The starting design is an antibody Fv set against a core-binding (CB) domain-containing protein from Oscillospiraceae.

Target: MEELFKEWLANHTTLSANSVYKYSRAIVSISNDMISEKVLSASLYTITSSGDLTPLIKEIYSNASFMQKDKRGNKMYSNALNHYYDFLKER

Starting design: VH: EVKLVESGGGLVKLGGSLKLSCAASGFTFSDSAMSWVRQTPEKRLELVAAINYDGSKKYYPDTVKGLFTISRDNAKNTLYLQMSRLKSEDTALYYCTRSDIDDDDPSMIGYWGQGTSVTVSS VL: DIVLTQSTSSLSASLGDRVTITCRASQDILISLSWYQQRPDGTVKLLIYYVDELYSGVPSRFSGSGSGTDYSLTITNLEQEDIATYFCQQRNSYGLFTFGGGTKLEIK

Here is the predicted structure of the unmutated complex.
């Protein structure tokens, strides 16, 4: 899913190559953190539908550690989730 | 100081064509995604077109896809909108717009031009 | 596409009041909501981005909140210069964005 997401970002958005890399890797960072916190059981890249992603995003936003990290990152992680949601809606 | 100055608006007949220009200054134009936003007589704000920093990606809502073309000349710091097959629904004030929050994302628009008026008549 | 509904098209308030303007999305949006002010002279300014981030130079009496489908702009200590029309906006990854229909704020 990561390579498909990177390709989609590069071809269908206004994002620079640097931002494409940042957002695709941010999904990995979120996944690892949320697995460690036992919010997720597997990487978000295993989620293939926007309908399955929505409840997971809500759980992630309930996590204080995530919200703090996201605020420090100027909402980069929330933006990455937003892009991944849009990517899954297009599939 | 950031300045965006639109020109090229006017009265045009149904089915006609018009090219709008936006002269940009006060920022590194070639780093920024840009857009055209219009305000209709009913005061609705509508995206018309968006373009990334080097012009390799262009995006249009379905209402103008195939009819309007956004382009840029980074050597001249100028944004363009070519409009074709104009309809009465295209009557609006057209703004050149730039985001200063994220150079890659034209949606968080910190800078608006004054607008150039386009009137489509029968 | 996501439709944004500002159910109140016009609102009257007194100087010094607290005013809340609402925006409802046709489906969940995440952080991709902004608020704009259009003054009577036609000038448009960004107020809030990412739901609750105050744009540079915007007075702290403006604030944004919301999640899911329901979003709000709050203005406290209303001033004469706040006479304007207020628009919400959402964006997607394609660089496409849409606006609400606007809420005109008048001082009585």
């Amino acid at each position: 899913m990561e390579e498909l997401f990177k390709e989609w970002l590069a071809n269908h958005t206004t994002l620079s190559a640097n931002s494409v890399y940042k957002y695709s890797r941010a999904i990995v960072s979120i996944s690892n953190d949320m697995i460690s916190e036992k919010v997720l059981s597997a990487s978000l890249y295993t989620i293939t539908s926007s309908g399955d992603l929505t409840p997971l995003i809500k759980e992630i936003y309930s996590n204080a550690s995530f919200m703090q990290k996201d605020k420090r990152g100027n909402k980069m992680y929330s933006n990455a989730l937003n892009h991944y949601y849009d990517f899954l809606k297009e599939r | 100081e950031v300045k965006l100055v639109e020109s090229g608006g006017g009265l045009v007949k149904l089915g006609g064509s018009l090219k709008l220009s936006c002269a940009a200054s006060g920022f590194t134009f070639s780093d920024s995604a840009m857009s055209w936003v219009r305000q209709t007589p009913e005061k609705r704000l509508e995206l018309v077109a968006a373009i990334n920093y080097d012009g390799s990606k262009k995006y249009y809502p379905d209402t103008v896809k195939g009819l309007f073309t956004i382009s840029r000349d980074n050597a001249k710091n100028t944004l363009y909108l070519q409009m074709s097959r104009l309809k009465s629904e295209d009557t609006a004030l057209y703004y050149c717009t730039r985001s200063d929050i994220d150079d890659d994302d034209p949606s968080m628009i910190g800078y608006w031009g004054q607008g150039t008026s386009v009137t489509v008549s029968s | 596409d996501i439709v944004l509904t500002q159910s109140t098209s016009s609102l009257s308030a007194s100087l010094g009041d607290r005013v809340t303007i609402t925006c409802r999305a046709s489906q969940d949006i995440l952080i991709s909501l902004s608020w704009y002010q259009q003054r009577p002279d036609g000038t448009v300014k960004l107020l809030i981005y990412y739901v609750d981030e105050l744009y540079s130079g915007v007075p702290s009496r403006f604030s944004g909140s919301g999640s899911g489908t329901d979003y709000s702009l709050t203005i406290t200590n209303l001033e004469q210069e706040d006479i304007a029309t207020y628009f919400c906006q959402q964006r997607n990854s394609y660089g496409l964005f849409t606006f609400g229909g606007g809420t005109k704020l008048e001082i009585k």

Numbering runs sequentially along each chain. Binder residues carry a VH or VL prefix, and unprefixed residues belong to the target. Every structure, gain, loss and tie here is a computational estimate rather than a measurement.

VH holds the target loop from T13 to S16 through VH Y59 and VH D104. VL lies mostly across helices: VL L30 rests against I57 and N82, VL S93 hydrogen-bonds to H83 and D86, and VL Y94 sits among W8, H12 and E90. VL D52 and VL E53 both form salt bridges with K75.

Given VH Y53L, the mutant is expected to bind better than the starting design. Neither side chain holds a lasting contact with the target. Elsewhere, VL S32 gains a hydrogen bond to N82 and VH Y59 eases away from T13, so the benefit may be indirect. This becomes the current lead.

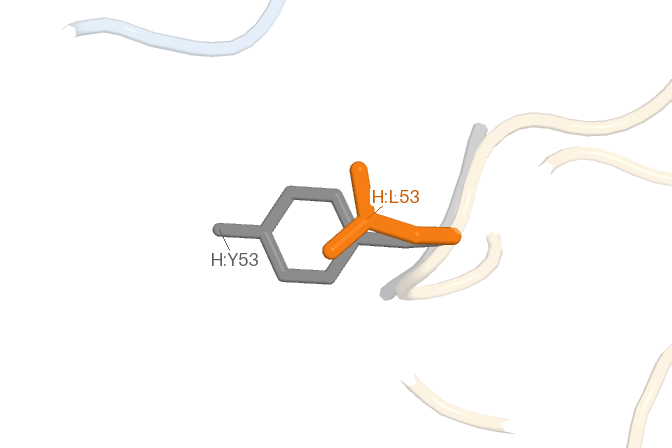
VH Y53L, with the old side chain gray and the new orange; target residues, blue in close-ups, are too distant to appear here. Here and below, any dashes link polar atoms that lie close in one sampled model; some don't hold up in repeat predictions, and the text doesn't count them.

For VL E53Q, the prediction is a large setback. The glutamate pairs with K75, and with glutamine the binder can no longer be placed reliably. The two side chains are similar in size, which points to the lost negative charge.

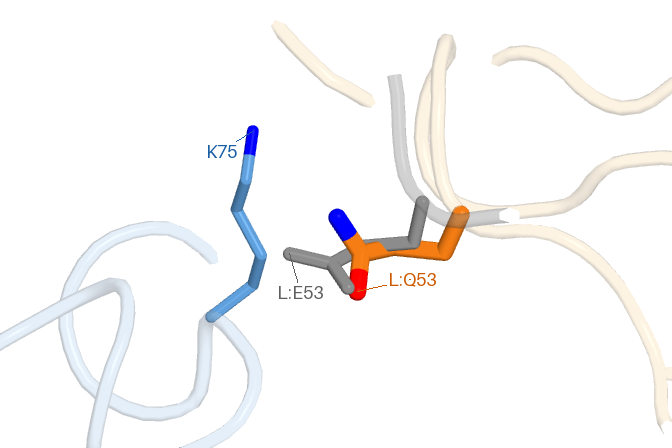
VL E53Q beside target K75.

Under VH K57R + VL Y94N, the interface is predicted to grow stronger. Arginine trades the lysine's hydrogen bonds to the A10 and T13 backbone for bonds to N11. Asparagine gives up the tyrosine's packing and its bond to E90, while VH N52 and VH Y59 settle closer to the target. Either mutation could be responsible, and both join the current lead.

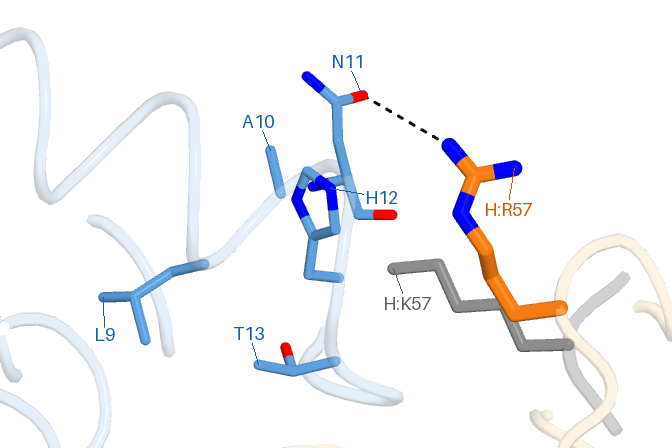
VH K57R beside target residues L9 to T13.

Once VL N92Y + VL S93G + VL G95A is introduced, the modelled interaction weakens sharply. Tyrosine and alanine add contacts, but glycine loses the serine's fit against W8 and its side-chain hydrogen bonds to H83 and D86. That small hydroxyl may be worth more than the added bulk.

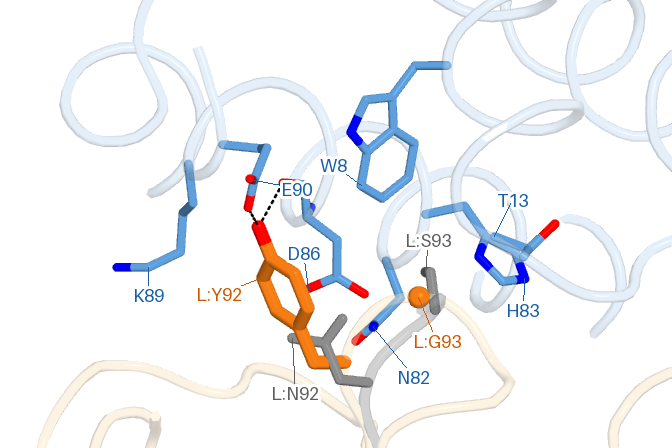
VL S93G and VL N92Y near target W8, H83, D86 and E90.

With VL D28E + VL L30I + VL L96F, the binder is predicted to hold more tightly. Isoleucine keeps the leucine's neighbors, I57, N82 and Y85. VL E28 loses a backbone bond to Y85, and VL F96 makes no lasting target contact. The contacts leave the gain unexplained, but all three mutations enter the current lead.

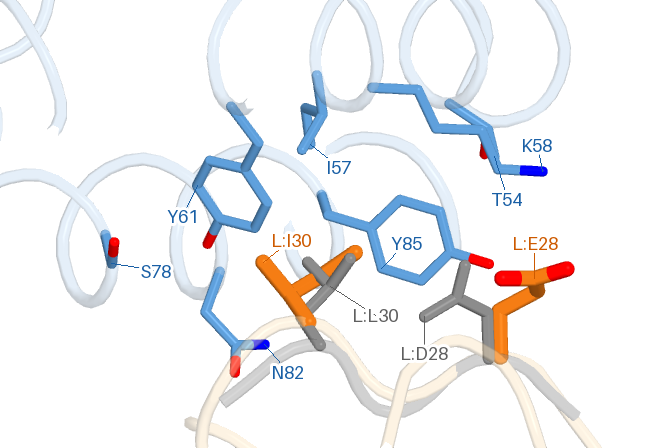
VL L30I and VL D28E near target I57, K58, N82 and Y85.

Given VH R57W + VH D104Y, predicted binding falls far short of the current lead. The aspartate hydrogen-bonds to T14, S16 and S19, whereas tyrosine ends up by K22, Y23 and M76. Tryptophan adds packing, but it probably cannot make up for a carboxylate well suited to serine hydroxyls and backbone amides.

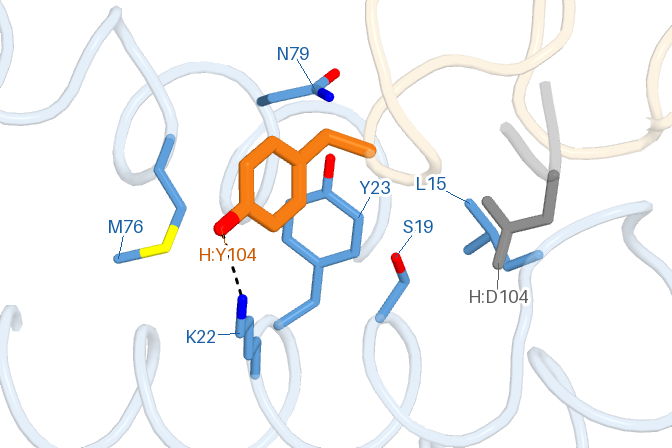
VH D104Y near target S19, K22, Y23 and M76, with the old binder overlaid on the new pose.

For VL I31R + VL N92I, the computed result is a major setback. Arginine replaces a side chain nestled against K75, S78, N79 and N82, and its positive charge probably repels K75. VL N92's hydrogen bond to E90 also goes, as do VL S32's bonds to N82.

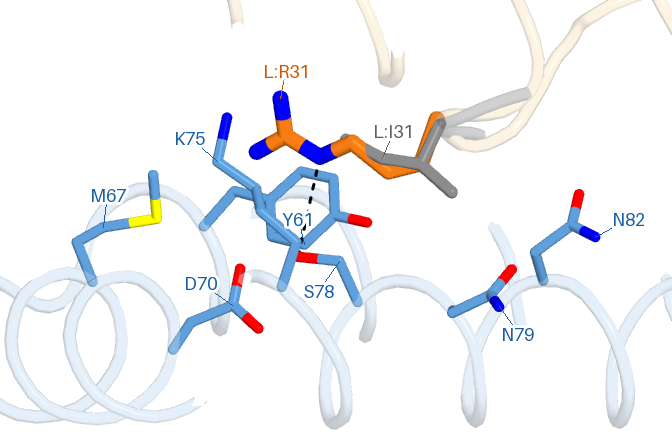
VL I31R among target K75, S78, N79 and N82.

Under VL I30Y + VL D52A + VL N92Y, the interface is expected to become much weaker. VL Y30 keeps I57 but loses N82 and Y85, alanine removes a salt bridge to K75, and VL Y92 drops the bond to E90. Any of these losses could contribute.

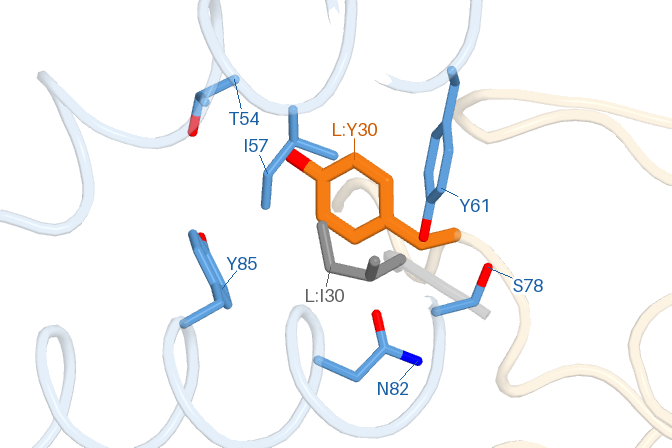
VL I30Y near target I57, N82 and Y85.

Once VL I30L + VL N92G is in place, predicted binding drops steeply. Leucine touches the same residues as isoleucine, but glycine loses the bond to E90, and the backbones of VL I31 and VL S32 let go of N82. A change in loop shape or flexibility could be the cause.

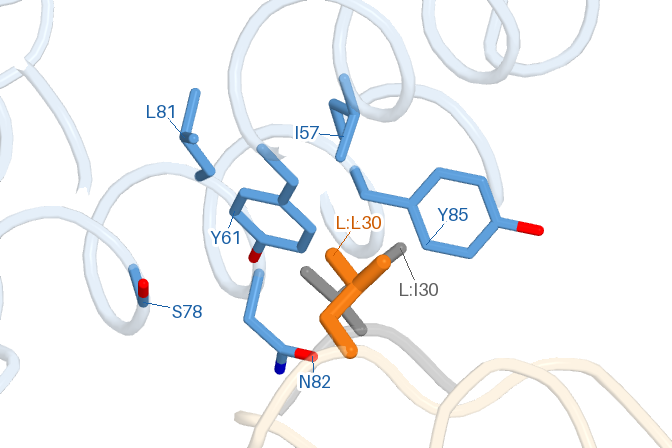
VL I30L near target I57, L81, N82 and Y85.

With VL I30T + VL S93L, the binder is predicted to hold far less tightly. No dependable bound arrangement emerges, so the new contacts are unknown. Threonine may be too polar beside I57 and Y85, and leucine has no hydroxyl to offer H83 and D86.

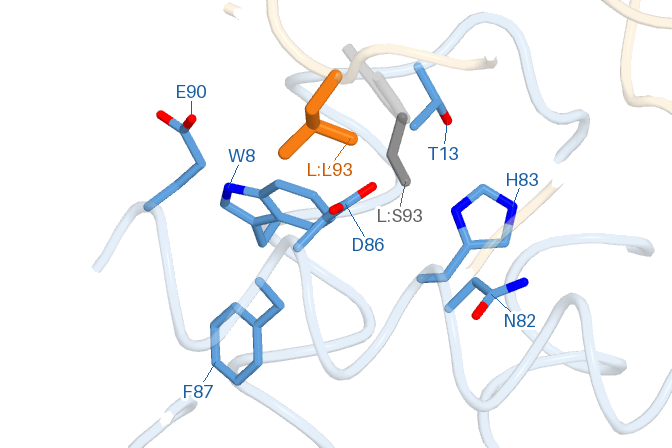
VL S93L near target W8, H83 and D86.

Given VH R57K + VL E28D, the mutant is expected to bind about as well as the current lead, which stays. Both reversions preserve charge. Lysine still bonds to the target backbone, and either acid only grazes T54 and Y85. This suggests that the earlier gains owed more to the accompanying mutations.

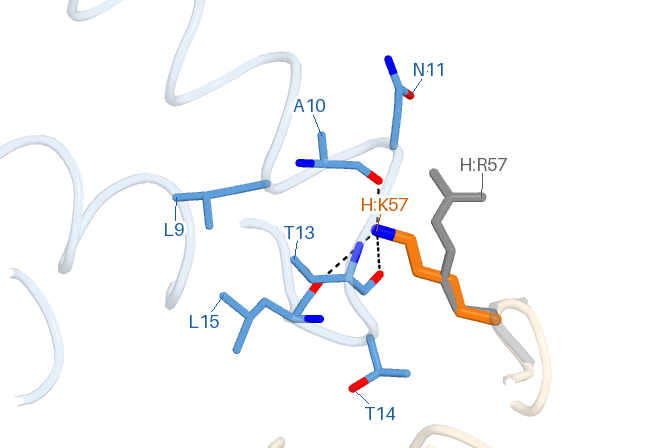
VH R57K beside target A10, T13, T14 and L15.

VL N94F is a predicted setback. Phenylalanine presses against W8, H12 and E90, where asparagine only skims the surface. However, VL N92 loses its bond to E90 and VL S32 its backbone bond to N82, so a ring here may disturb other contacts.

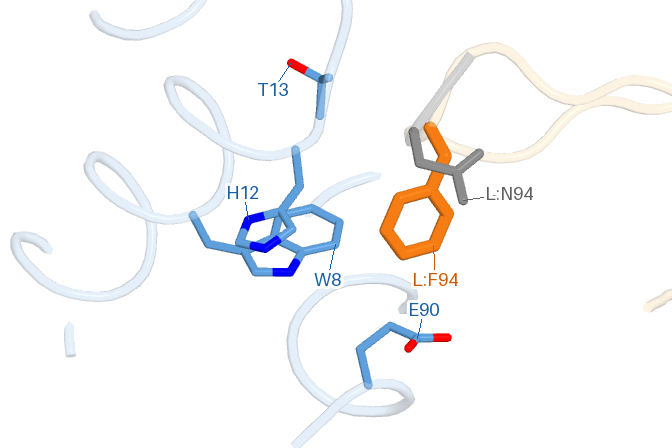
VL N94F near target W8, H12, T13 and E90.

Under VH R57K + VL N92Y, the modelled interface is about as strong as before, and the current lead stands. Lysine again bonds to the backbone of A10, T13 and L15, while tyrosine gives up the bond to E90. That bond looks dispensable, which shifts suspicion to the mutations that accompanied VL N92Y earlier.

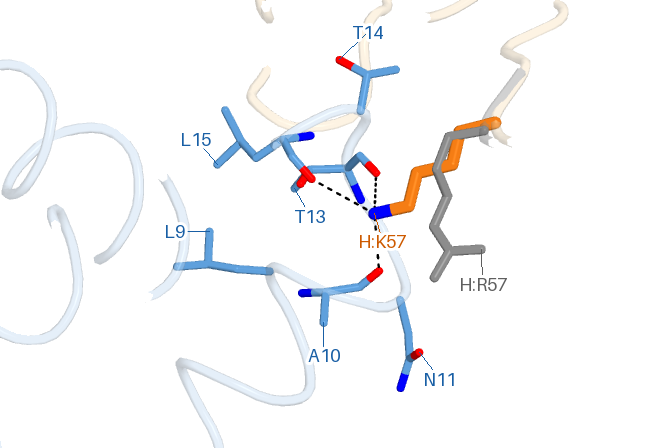
VH R57K with target A10, N11, T13 and L15.

Once VH N52L + VH P106L is introduced, the computed interaction weakens greatly. Both leucines lean on T14, which the asparagine already contacts and the proline only brushes. Hydrogen bonds to Y23, N82 and E90 disappear elsewhere, hinting that the leucines shift how the Fv sits.

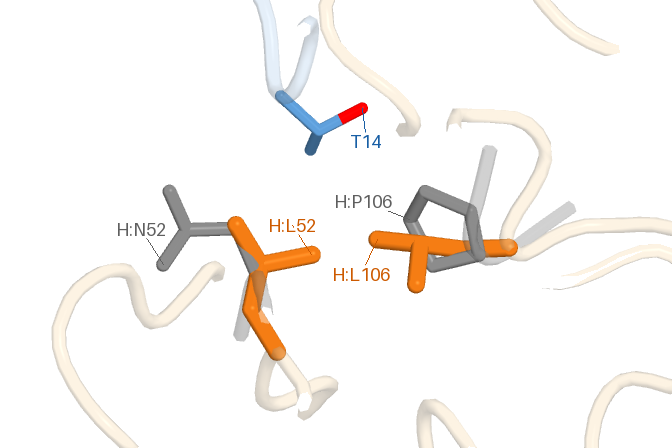
VH N52L and VH P106L around target T14.

With VH N52V + VL S32N, the binder is expected to grip much less tightly. Valine maintains the contact with T14, but the new asparagine loses the serine's hydrogen bonds to N82, and VL I31 loses its own. The longer side chain may keep this loop from approaching closely.

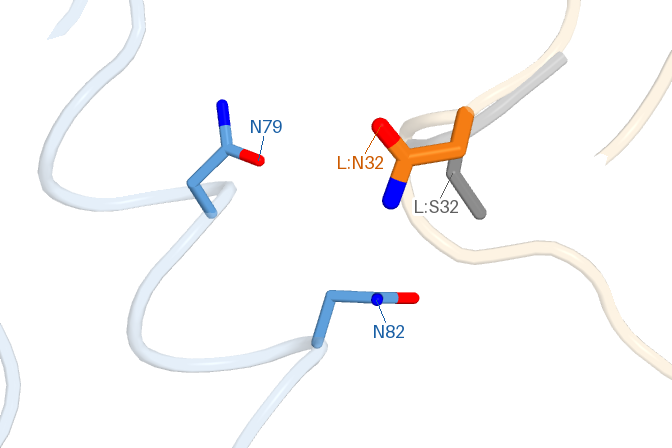
VL S32N beside target N79 and N82.

Given VL S32A + VL E53Y + VL R91T, expected binding falls far below that of the current lead. Tyrosine finds N74 and the K71 backbone but forfeits the salt bridge to K75. Alanine loses the bonds to N82, and threonine the bond to N79. These polar losses probably outweigh the new contacts.

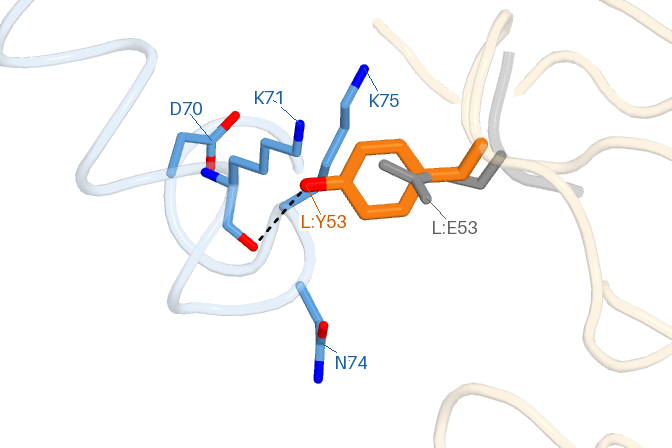
VL E53Y near target D70, K71, N74 and K75.

For VH D103S + VL Y50F, the prediction is an improvement, and both join the current lead. Phenylalanine keeps the ring against K75 and N79 while shedding the hydroxyl's bond to N79. Neither VH D103 nor VH S103 engages the target consistently, so the contacts offer no clear reason for the gain.

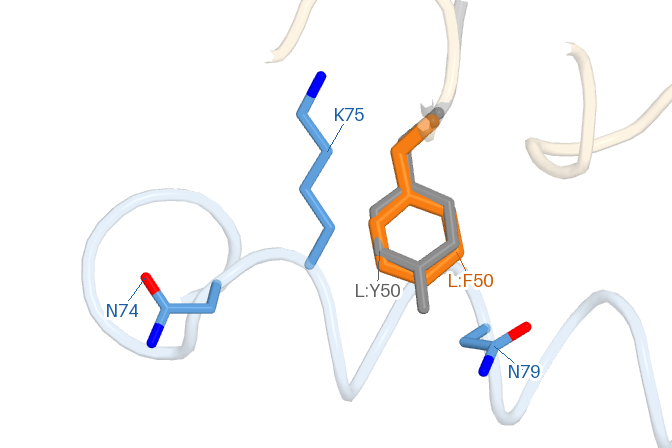
VL Y50F beside target N74, K75 and N79.

That mutant is the best overall, with a confidently modelled interface and far better predicted binding than the start. It carries VH Y53L + VH K57R + VH D103S and VL D28E + VL L30I + VL Y50F + VL Y94N + VL L96F.

Final design: VH: EVKLVESGGGLVKLGGSLKLSCAASGFTFSDSAMSWVRQTPEKRLELVAAINLDGSRKYYPDTVKGLFTISRDNAKNTLYLQMSRLKSEDTALYYCTRSDIDSDDPSMIGYWGQGTSVTVSS VL: DIVLTQSTSSLSASLGDRVTITCRASQEIIISLSWYQQRPDGTVKLLIYFVDELYSGVPSRFSGSGSGTDYSLTITNLEQEDIATYFCQQRNSNGFFTFGGGTKLEIK

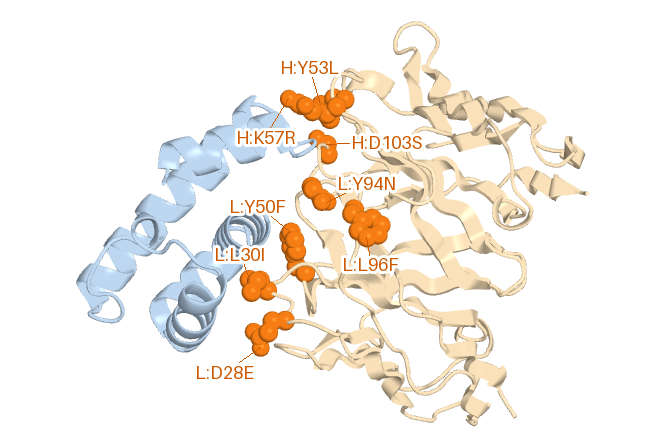
The final complex, with the target pale blue, the binder pale orange and side chains that differ from the start as orange spheres.

For this target, the predictions favor negative charge facing K75, from VL D52 and especially VL E53, whose importance shows in a single mutation. They also favor short polar side chains at the hydrogen-bonding sites: VH D104 for S16 and S19, VL S93 for H83 and D86, and VL S32 for N82. The evidence for those comes from combined mutations, as it does for VL R91 reaching N79.

Around these anchors, the predictions prefer isoleucine at VL 30 and VL 31, along with a ring at VL 50 that can do without its hydroxyl. VH 57 appears to accept either arginine or lysine, and VL 28 either acid.

They disfavor positive charge near K75, phenylalanine at VL 94, paired leucines around T14 and bulky replacements for the short polar anchors. Several weaker mutants add local packing while losing backbone bonds to N82, so the preferred binder keeps VL I31 and VL S32 seated against that residue.